# Side-chain replacements in a minibinder against YhaK

The target was the pirin-like protein YhaK from Escherichia coli O157:H7.

Target sequence: MITTRTARQCGQADYGWLQARYTFSFGHYFDPKLLGYASLRVLNQEVLAPGAAFQPRTYPKVDILNVILDGEAEYRDSEGNHVQASAGEALLLSTQPGVSYSEHNLSKDKPLTRMQLWLDACPQRENPLIQKLALNMGKQHLIASPEGAMGSLQLRQQVWLHHIVLDKGESANFQLHGPRTYLQSIHGKFHALTHHEEKAALTCGDGAFIRDEANITLVADSPLRALLIDLPV

Starting binder sequence: GEEERLRKVREAMEELQRKIKENGIPPVKGLDNLSDEDIKSIADFFSELPDDDSDYAPLILMVPPDPKKGNPGSYQEFEVEIPR

Computed backbone of the complex, before any changes:
Amino acid sequence: MITTRTARQCGQADYGWLQARYTFSFGHYFDPKLLGYASLRVLNQEVLAPGAAFQPRTYPKVDILNVILDGEAEYRDSEGNHVQASAGEALLLSTQPGVSYSEHNLSKDKPLTRMQLWLDACPQRENPLIQKLALNMGKQHLIASPEGAMGSLQLRQQVWLHHIVLDKGESANFQLHGPRTYLQSIHGKFHALTHHEEKAALTCGDGAFIRDEANITLVADSPLRALLIDLPV
Amino acid sequence: GEEERLRKVREAMEELQRKIKENGIPPVKGLDNLSDEDIKSIADFFSELPDDDSDYAPLILMVPPDPKKGNPGSYQEFEVEIPR
Repeated sequence: MITTRTARQCGQADYGWLQARYTFSFGHYFDPKLLGYASLRVLNQEVLAPGAAFQPRTYPKVDILNVILDGEAEYRDSEGNHVQASAGEALLLSTQPGVSYSEHNLSKDKPLTRMQLWLDACPQRENPLIQKLALNMGKQHLIASPEGAMGSLQLRQQVWLHHIVLDKGESANFQLHGPRTYLQSIHGKFHALTHHEEKAALTCGDGAFIRDEANITLVADSPLRALLIDLPV
Repeated sequence: GEEERLRKVREAMEELQRKIKENGIPPVKGLDNLSDEDIKSIADFFSELPDDDSDYAPLILMVPPDPKKGNPGSYQEFEVEIPR
């Protein structure tokens, strides 16, 4: 079953230093029907103005995945780590009790644009505080997984995340690990096909909830960049 | 039963609103005046979480102090326990 979540339906914020689109309830956007989807609690597209920063703070027990779309970010923690990520990279923060984190756009004249996901973390797992990966910009790239398969970022949750780049008319097929998947277009148009020939058409910035599907095929109707977030029960 | 669970969910959401107000944060739009349908939606989300031994799970809301101006890079975390 496919249910669309259009970009227009998402929460919007503009604080000057930050422009944001919120897929789920976050900040001053609250919708009781949109608290998350399985272990996916946050899916935000944000633009940080030059010189802007999220100040240091502690987080709930989550994995925070940042996909840098444009510009450069620096991530800092209270353990003294400073790690940069640029467009075409993904950076994972595995938050720890008592550790604070900040996110900085150190450019004086260029905005930072990134997608950010928060995934509930299994409390028994111990991972490196910060991990980084270069996106290969291929048709489908496993960028995060529970065991770090194929050099992917290692998560503290049963989640498989693919970064997808398709030319117009290209397709990709995914075998899903469980009953829930979230699709997010970063840009481009596509349609999703199920085993039962159910179709959903999506445009730039749209997403979709997928439930009770063993596999899905994506077909690009224009040049597509997307995330597929496979969220078993 | 279900009526008791929904009542506990409403009480938790009222506590969340109280915590936000007591910290001087302006009201979060959509958090006020939750209908019975809204309470049901919240309850259903938490009932669908993966099975474990806990009867409760946290609802966490990250709220900046001023919705119209934004405090550069600052969010406050507010948490309540929701019955599963």

All structures and effects on binding were computed rather than measured, and may be mistaken.

1. Q17K/G73N/Y75F was predicted to be helpful, and this design became the parent. In a binder loop, F75 gave up the tyrosine's hydrogen bond to target Y22 but extended its packing from target F26 and F54 to W17, L18 and R57. This largely nonpolar site may suit a ring without a hydroxyl. Binder N73 added packing and a hydrogen bond with target W17, while position 17, in the binder's first helix, stayed off the interface. The replacements' separate effects were unresolved.

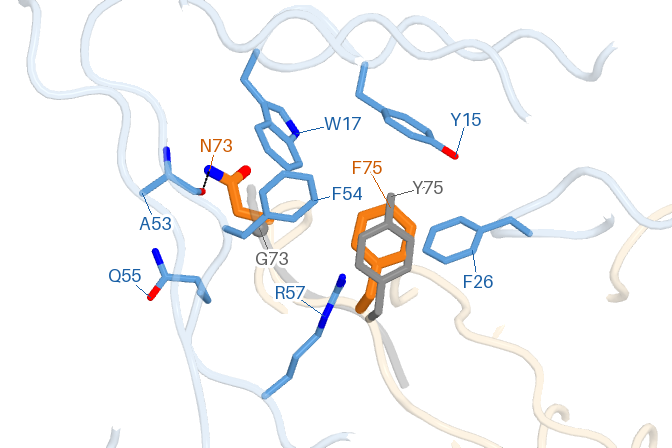
Y75F and G73N, with old side chains in gray, new ones in orange, and target residues including W17, F26, F54 and R57 in blue. These views use one predicted model apiece and draw its polar contacts as dashes; only those that persist from model to model count as bonds in the text.

2. P26G/D32E/D53G, all in binder loops, was predicted to be harmless but brought no gain, so the parent was kept. None of the original residues had a lasting contact with the target, and of the new ones only G26 grazed it, at H28. Binder K29 gained backbone hydrogen bonds to target H28 and F30 without evident benefit.

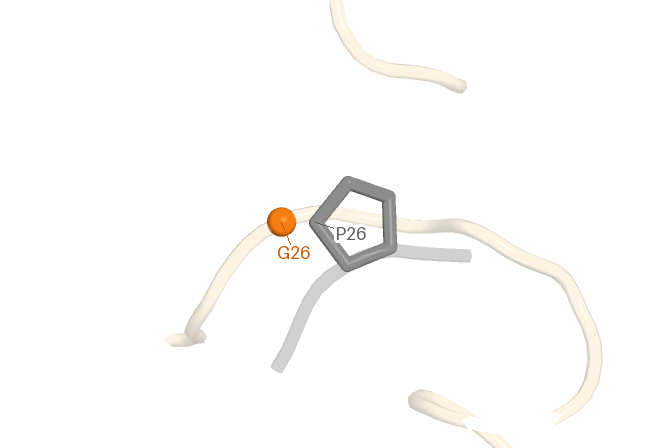
P26G, with no target residue near enough to be drawn.

3. S41D/P64D/F75I/E77F was predicted to be harmful and was dropped. Isoleucine at binder position 75 lost the ring's packing against target W17, L18, F26, F54 and R57, making only a backbone hydrogen bond to R57. The other replacements added contacts: D41 in the second helix formed a salt bridge with target K33, loop residue D64 hydrogen-bonded to target Y15, and F77 in the second strand lay against target R57, Y59, P60 and W118. Losing the ring at 75 may have outweighed these gains, although that change was not isolated.

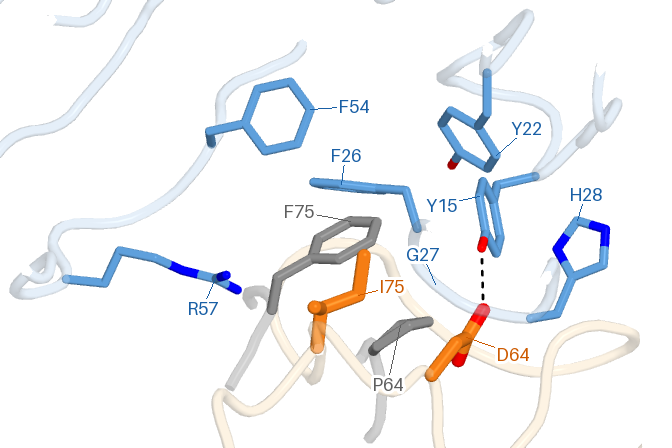
F75I and P64D, with target residues including Y15, F26, H28, F54 and R57.

4. On its own, D53G was predicted to be harmless, and the parent stood. Neither residue at this binder loop position engaged the target, which suggested that the acidic side chain contributed little to the interface.

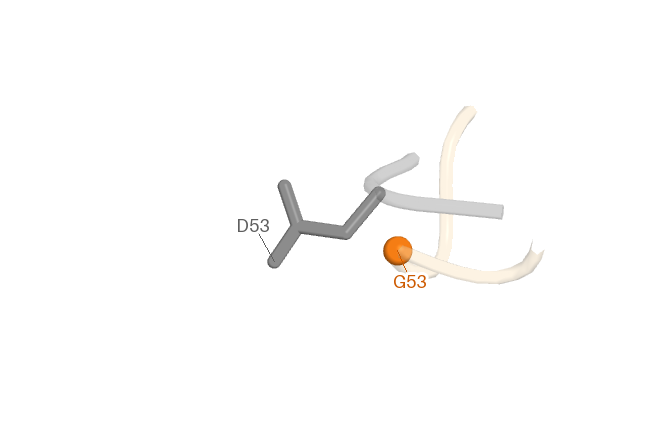
D53G, with no target residue within drawing distance.

5. For M13I/S47A/N73P/E79R the prediction was neutral, and nothing was carried forward. In the binder's first helix, I13 lost the methionine's contact with target F30. Binder P73 still rested on target W17 but lacked the asparagine's hydrogen bonds to W17, A53 and Q55. Position 47 in the second helix remained out of contact, and R79 in the second strand only brushed target P60. The lost interactions appeared dispensable, at least in this combination.

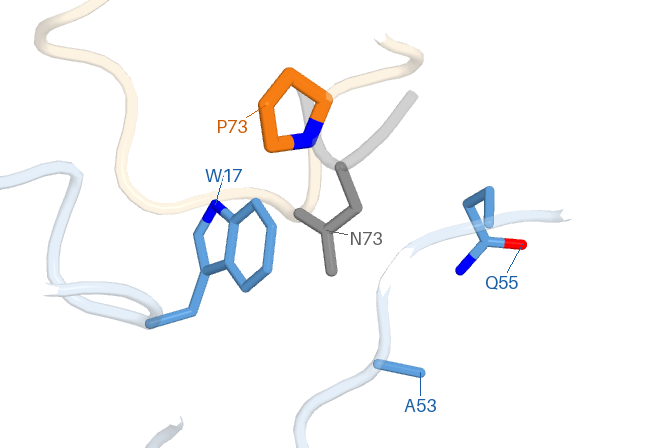
N73P beside target W17, A53 and Q55.

6. I25H was predicted to be harmless, with no advantage over the parent, which was retained. This binder loop position made no persistent target contact as either isoleucine or histidine, probably explaining why a more polar side chain mattered so little.

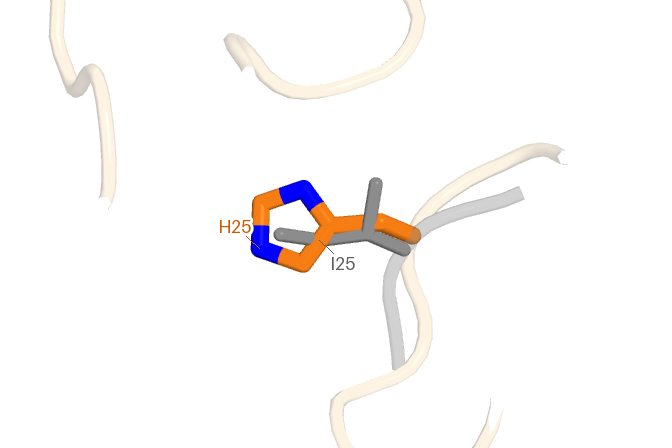
I25H, with no target residue close enough to appear.

7. K19L/N73G/F75Y was predicted to be harmful and was not adopted. It restored the binder's starting residues at 73 and 75. Y75 kept target F26, F54 and R57 as neighbours but lost W17 and L18, and G73 retained only the backbone hydrogen bond with target Q55. Position 19, in the first helix, lay off the interface before and after. The result mirrored design 1 and pointed to the loop, without distinguishing between its replacements.

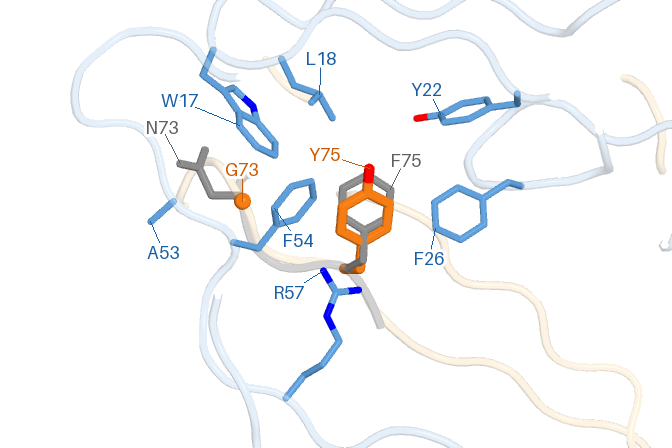
F75Y and N73G among target residues including W17, L18, Y22, F26 and F54.

8. I42W/M62Q/F75Y was predicted to be severely harmful and was discarded. The binder could not be placed reliably on the target, so the new contacts were unknown. In the parent, I42 in the second helix had fitted against target F30, P32 and L35, and M62 in the first strand against target F26, R57 and W118. Extra bulk at 42, a polar amide at 62 and a hydroxyl at 75 could each have disturbed nonpolar packing.

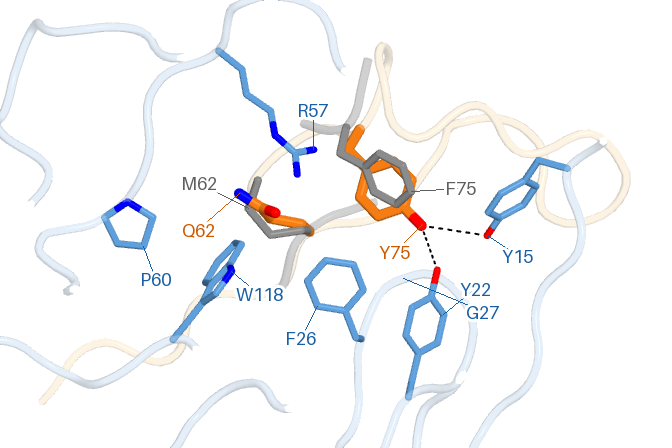
F75Y and M62Q, with target residues including Y22, F26, R57 and W118.

9. A harmful effect was predicted for D38M, leaving the parent in place. Aspartate and methionine both touched target P32 from the binder's second helix, so the longer, nonpolar chain found no new partner. Nearby, binder E37 lost its salt bridge with target K33, and S41 lost its packing on the same lysine. Removing a negative charge near that lysine may have been unfavorable.

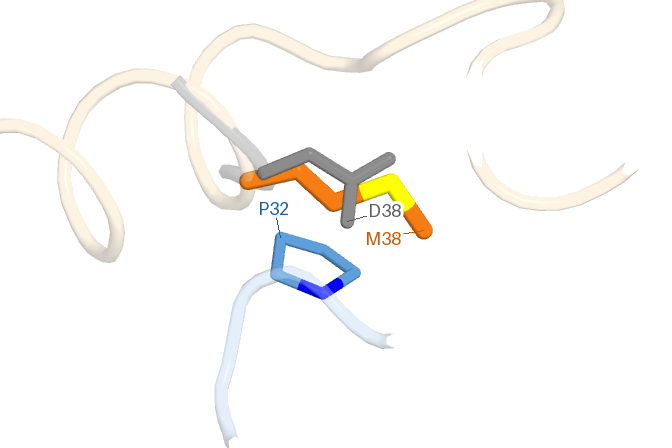
D38M next to target P32.

10. V28Y/M62E/E77I was predicted to be harmless but did not displace the parent. Binder loop residue Y28 hydrogen-bonded to the backbone of target G27 and Y29 and spread its packing from H28 to G27 and F30. Binder E62 kept target F26 and the backbone bond with G27, lost W118, and formed a salt bridge with R57. Binder I77 settled against target R57 and Y59. Pairing with the arginine may have made a charge at 62 tolerable, or the other replacements may have offset its cost.

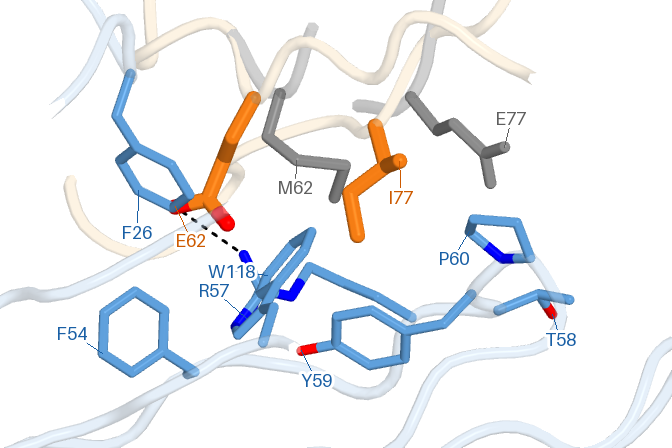
M62E and E77I, with target residues including F26, R57, Y59 and W118.

11. L31F, in a binder loop, was predicted to be harmful and was set aside. Both side chains lay against target F30, so the ring reached nothing new. Binder E37 and S41 lost their contacts with target K33, as in design 9. The bulkier residue may have shifted the neighbouring helix, but its own contacts did not explain the result.

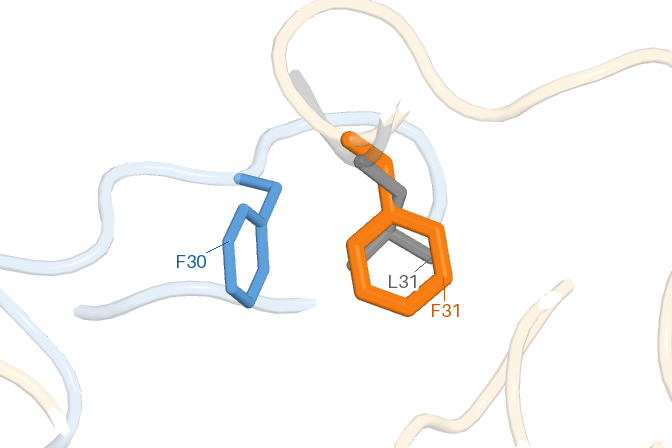
L31F next to target F30.

12. E77M was predicted to be slightly helpful, giving a new parent. The glutamate in the binder's second strand had only skimmed target T58, Y59 and P60, whereas methionine packed against P60. A flexible nonpolar chain probably suited the proline ring better than a carboxylate did. Elsewhere, binder F75 reached target Y15 and the backbone of binder P58 bonded to target R41, while binder N73 lost its backbone bond with target Q55.

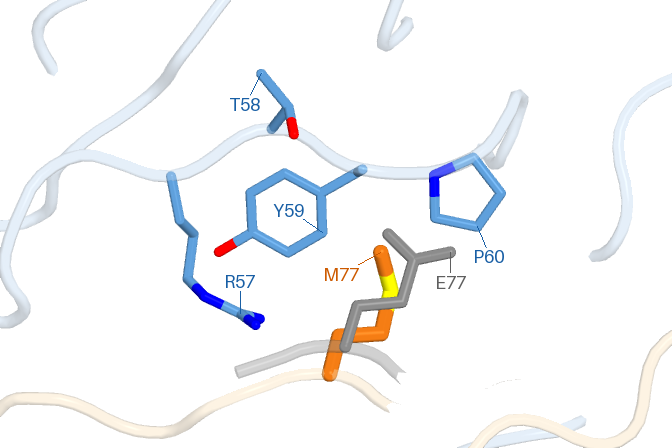
E77M with target R57, T58, Y59 and P60.

13. Relative to this parent, G30M/F45Y/M62I was predicted to be harmful, and it was dropped. Binder loop residue M30 made firmer contact with target F30. In the second helix, Y45 kept its packing on target L35, G36 and R41 and added hydrogen bonds to R41 and the A38 backbone. However, binder I62 no longer reached target R57, and binder F75 lost target F26. A branched residue at 62 may have fitted this shared site poorly, though none of the replacements was tested alone.

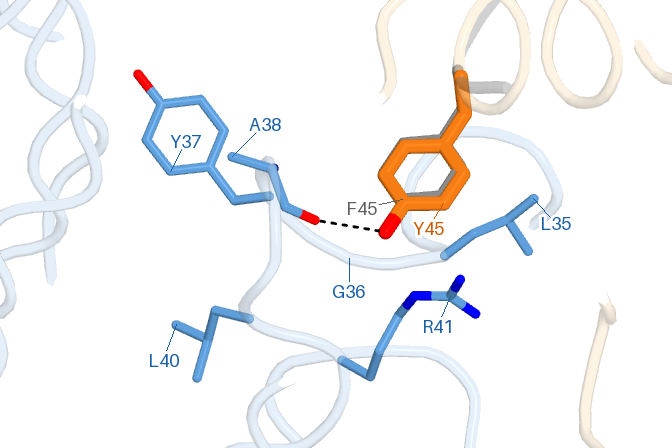
F45Y with target residues including L35, G36, A38 and R41.

14. K19L/D32E/Q76R/E81Q was predicted to be slightly helpful, and all four replacements passed into the next parent. In the binder's second strand, Q76 had made glancing contact with target R57, which R76 did not maintain. Binder positions 19, 32 and 81 had no stable target contact before or after. The contacts therefore offered no explanation for the small gain.

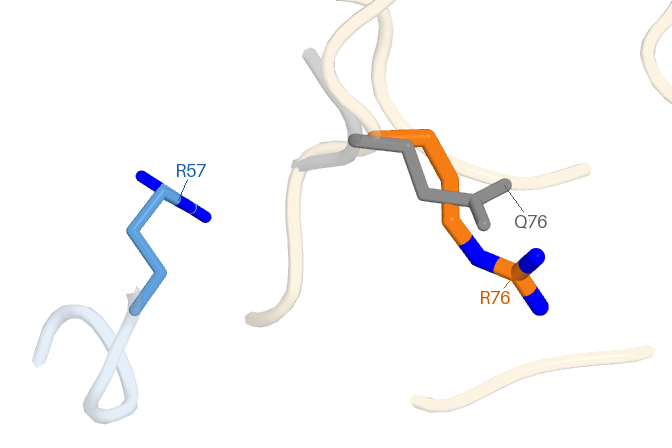
Q76R with target R57.

15. G30I/P72F/N73L, all in binder loops, was predicted to be harmful, so the parent remained. I30 packed against target F30, and F72 moved its packing from target W17 to Y15. L73 touched target W17 and Q55 but lost the hydrogen bond to the A53 backbone. Binder M13, V28 and F46 also came away from target F30, H28 and L35, respectively. As in design 13, replacing binder G30 coincided with a poorer prediction, possibly through crowding, but other replacements again accompanied it.

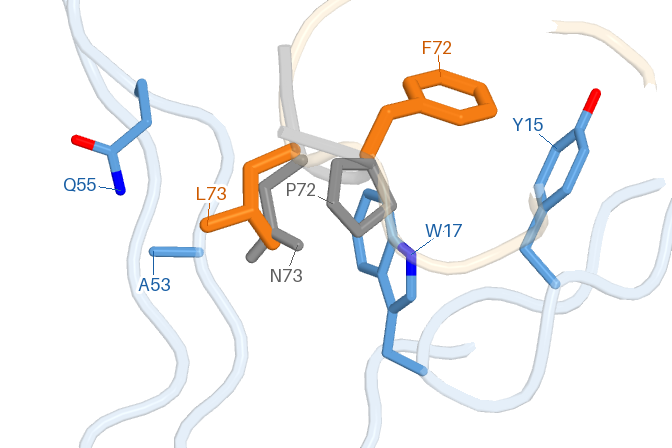
N73L and P72F with target Y15, W17, A53 and Q55.

16. The prediction for L34M was neutral, and the leucine was kept. Either side chain rested on target P32 from this binder loop, consistent with a contact that accepts nonpolar residues of similar size.

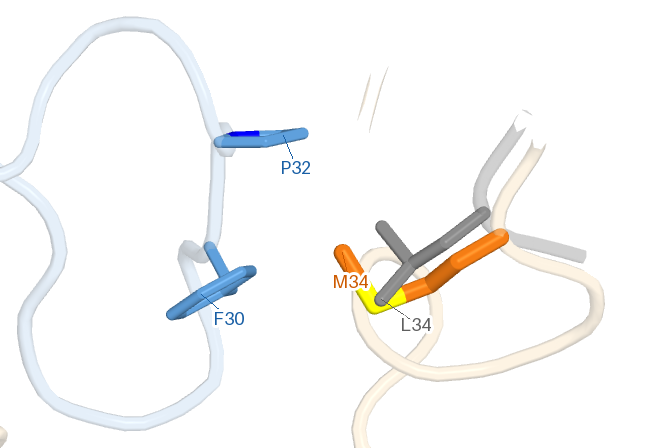
L34M with target F30 and P32.

17. N73G alone was predicted to be harmless and left the parent unchanged. Glycine preserved the backbone hydrogen bond with target Q55 but gave up the packing on W17 and the bond to A53. The asparagine side chain thus seemed unnecessary in this parent. By inference, binder position 75 was the likelier source of the effects in designs 1 and 7, although it was never varied alone.

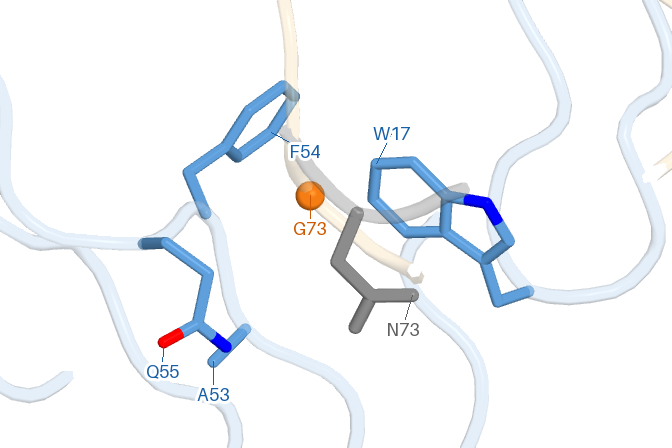
N73G with target W17, A53, F54 and Q55.

18. N73P was predicted to be harmless too, with no gain to carry forward. Proline, which has no backbone amide hydrogen, leaned on target Q55 instead of hydrogen-bonding to it, and lost the contacts with target W17 and A53. Together with design 5, this suggested that even the backbone bond at binder position 73 was optional.

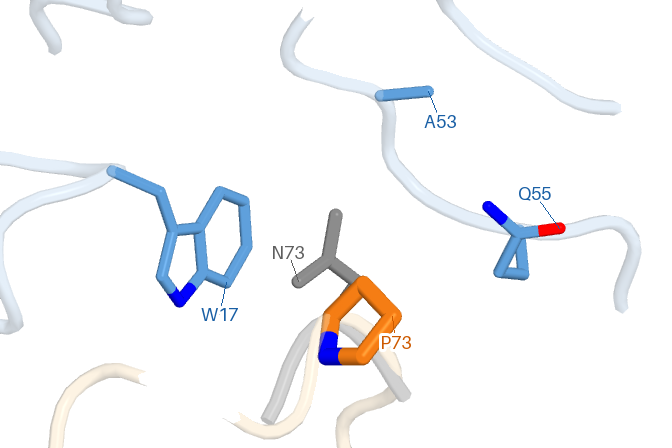
N73P with target W17, A53 and Q55.

The best design overall was design 14, which carried Q17K/K19L/D32E/G73N/Y75F/Q76R/E77M/E81Q. It was predicted to be far better than the starting binder, and its interface was modelled with confidence.

Final binder sequence: GEEERLRKVREAMEELKRLIKENGIPPVKGLENLSDEDIKSIADFFSELPDDDSDYAPLILMVPPDPKKGNPNSFRMFEVQIPR

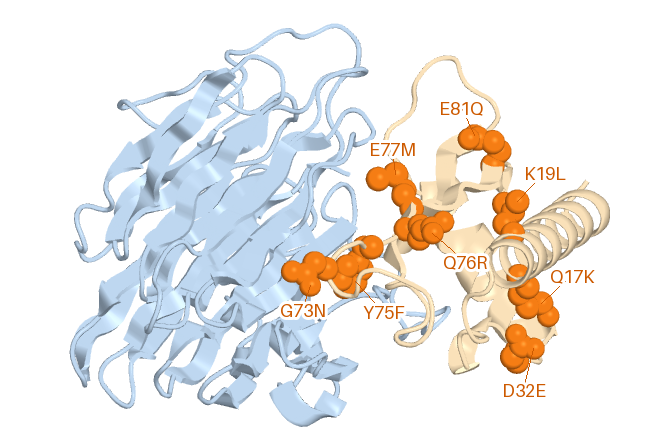
The whole final complex, with the target in pale blue, the binder in pale orange and side chains that differ from the start as orange spheres.

Against YhaK, the predictions favored well-fitted nonpolar packing. At binder position 75 they favored phenylalanine, which in the final design lay among target Y15, W17, L18, F26 and F54. Every design that exchanged it for tyrosine or isoleucine fared worse, though always alongside other replacements. At binder position 77, methionine beside target Y59 and P60 was slightly preferred to glutamate. Binder M62 spanned target F26, R57 and W118 while its backbone bonded to G27. A long, unbranched side chain appeared suitable there, with glutamate tolerated in one combination, whereas the designs containing glutamine or isoleucine were disfavored.

The other main patch, target F30, P32 and L35, was covered by binder residues including L31, L34, D38, I42, F45 and F46, and binder E48 formed a salt bridge with target R180. Here the predictions favored leucine over phenylalanine at 31 and aspartate over methionine at 38, and accepted leucine or methionine at 34. Elsewhere, binder positions 25, 53 and 73 tolerated the single replacements tried. The changes to avoid, on these predictions, were extra bulk at 31, a nonpolar replacement at 38 and, less certainly, larger residues at 30 or 42 or the loss of F75. Added hydrogen bonds and salt bridges did not reliably improve predicted binding, particularly when existing packing was lost in the same design.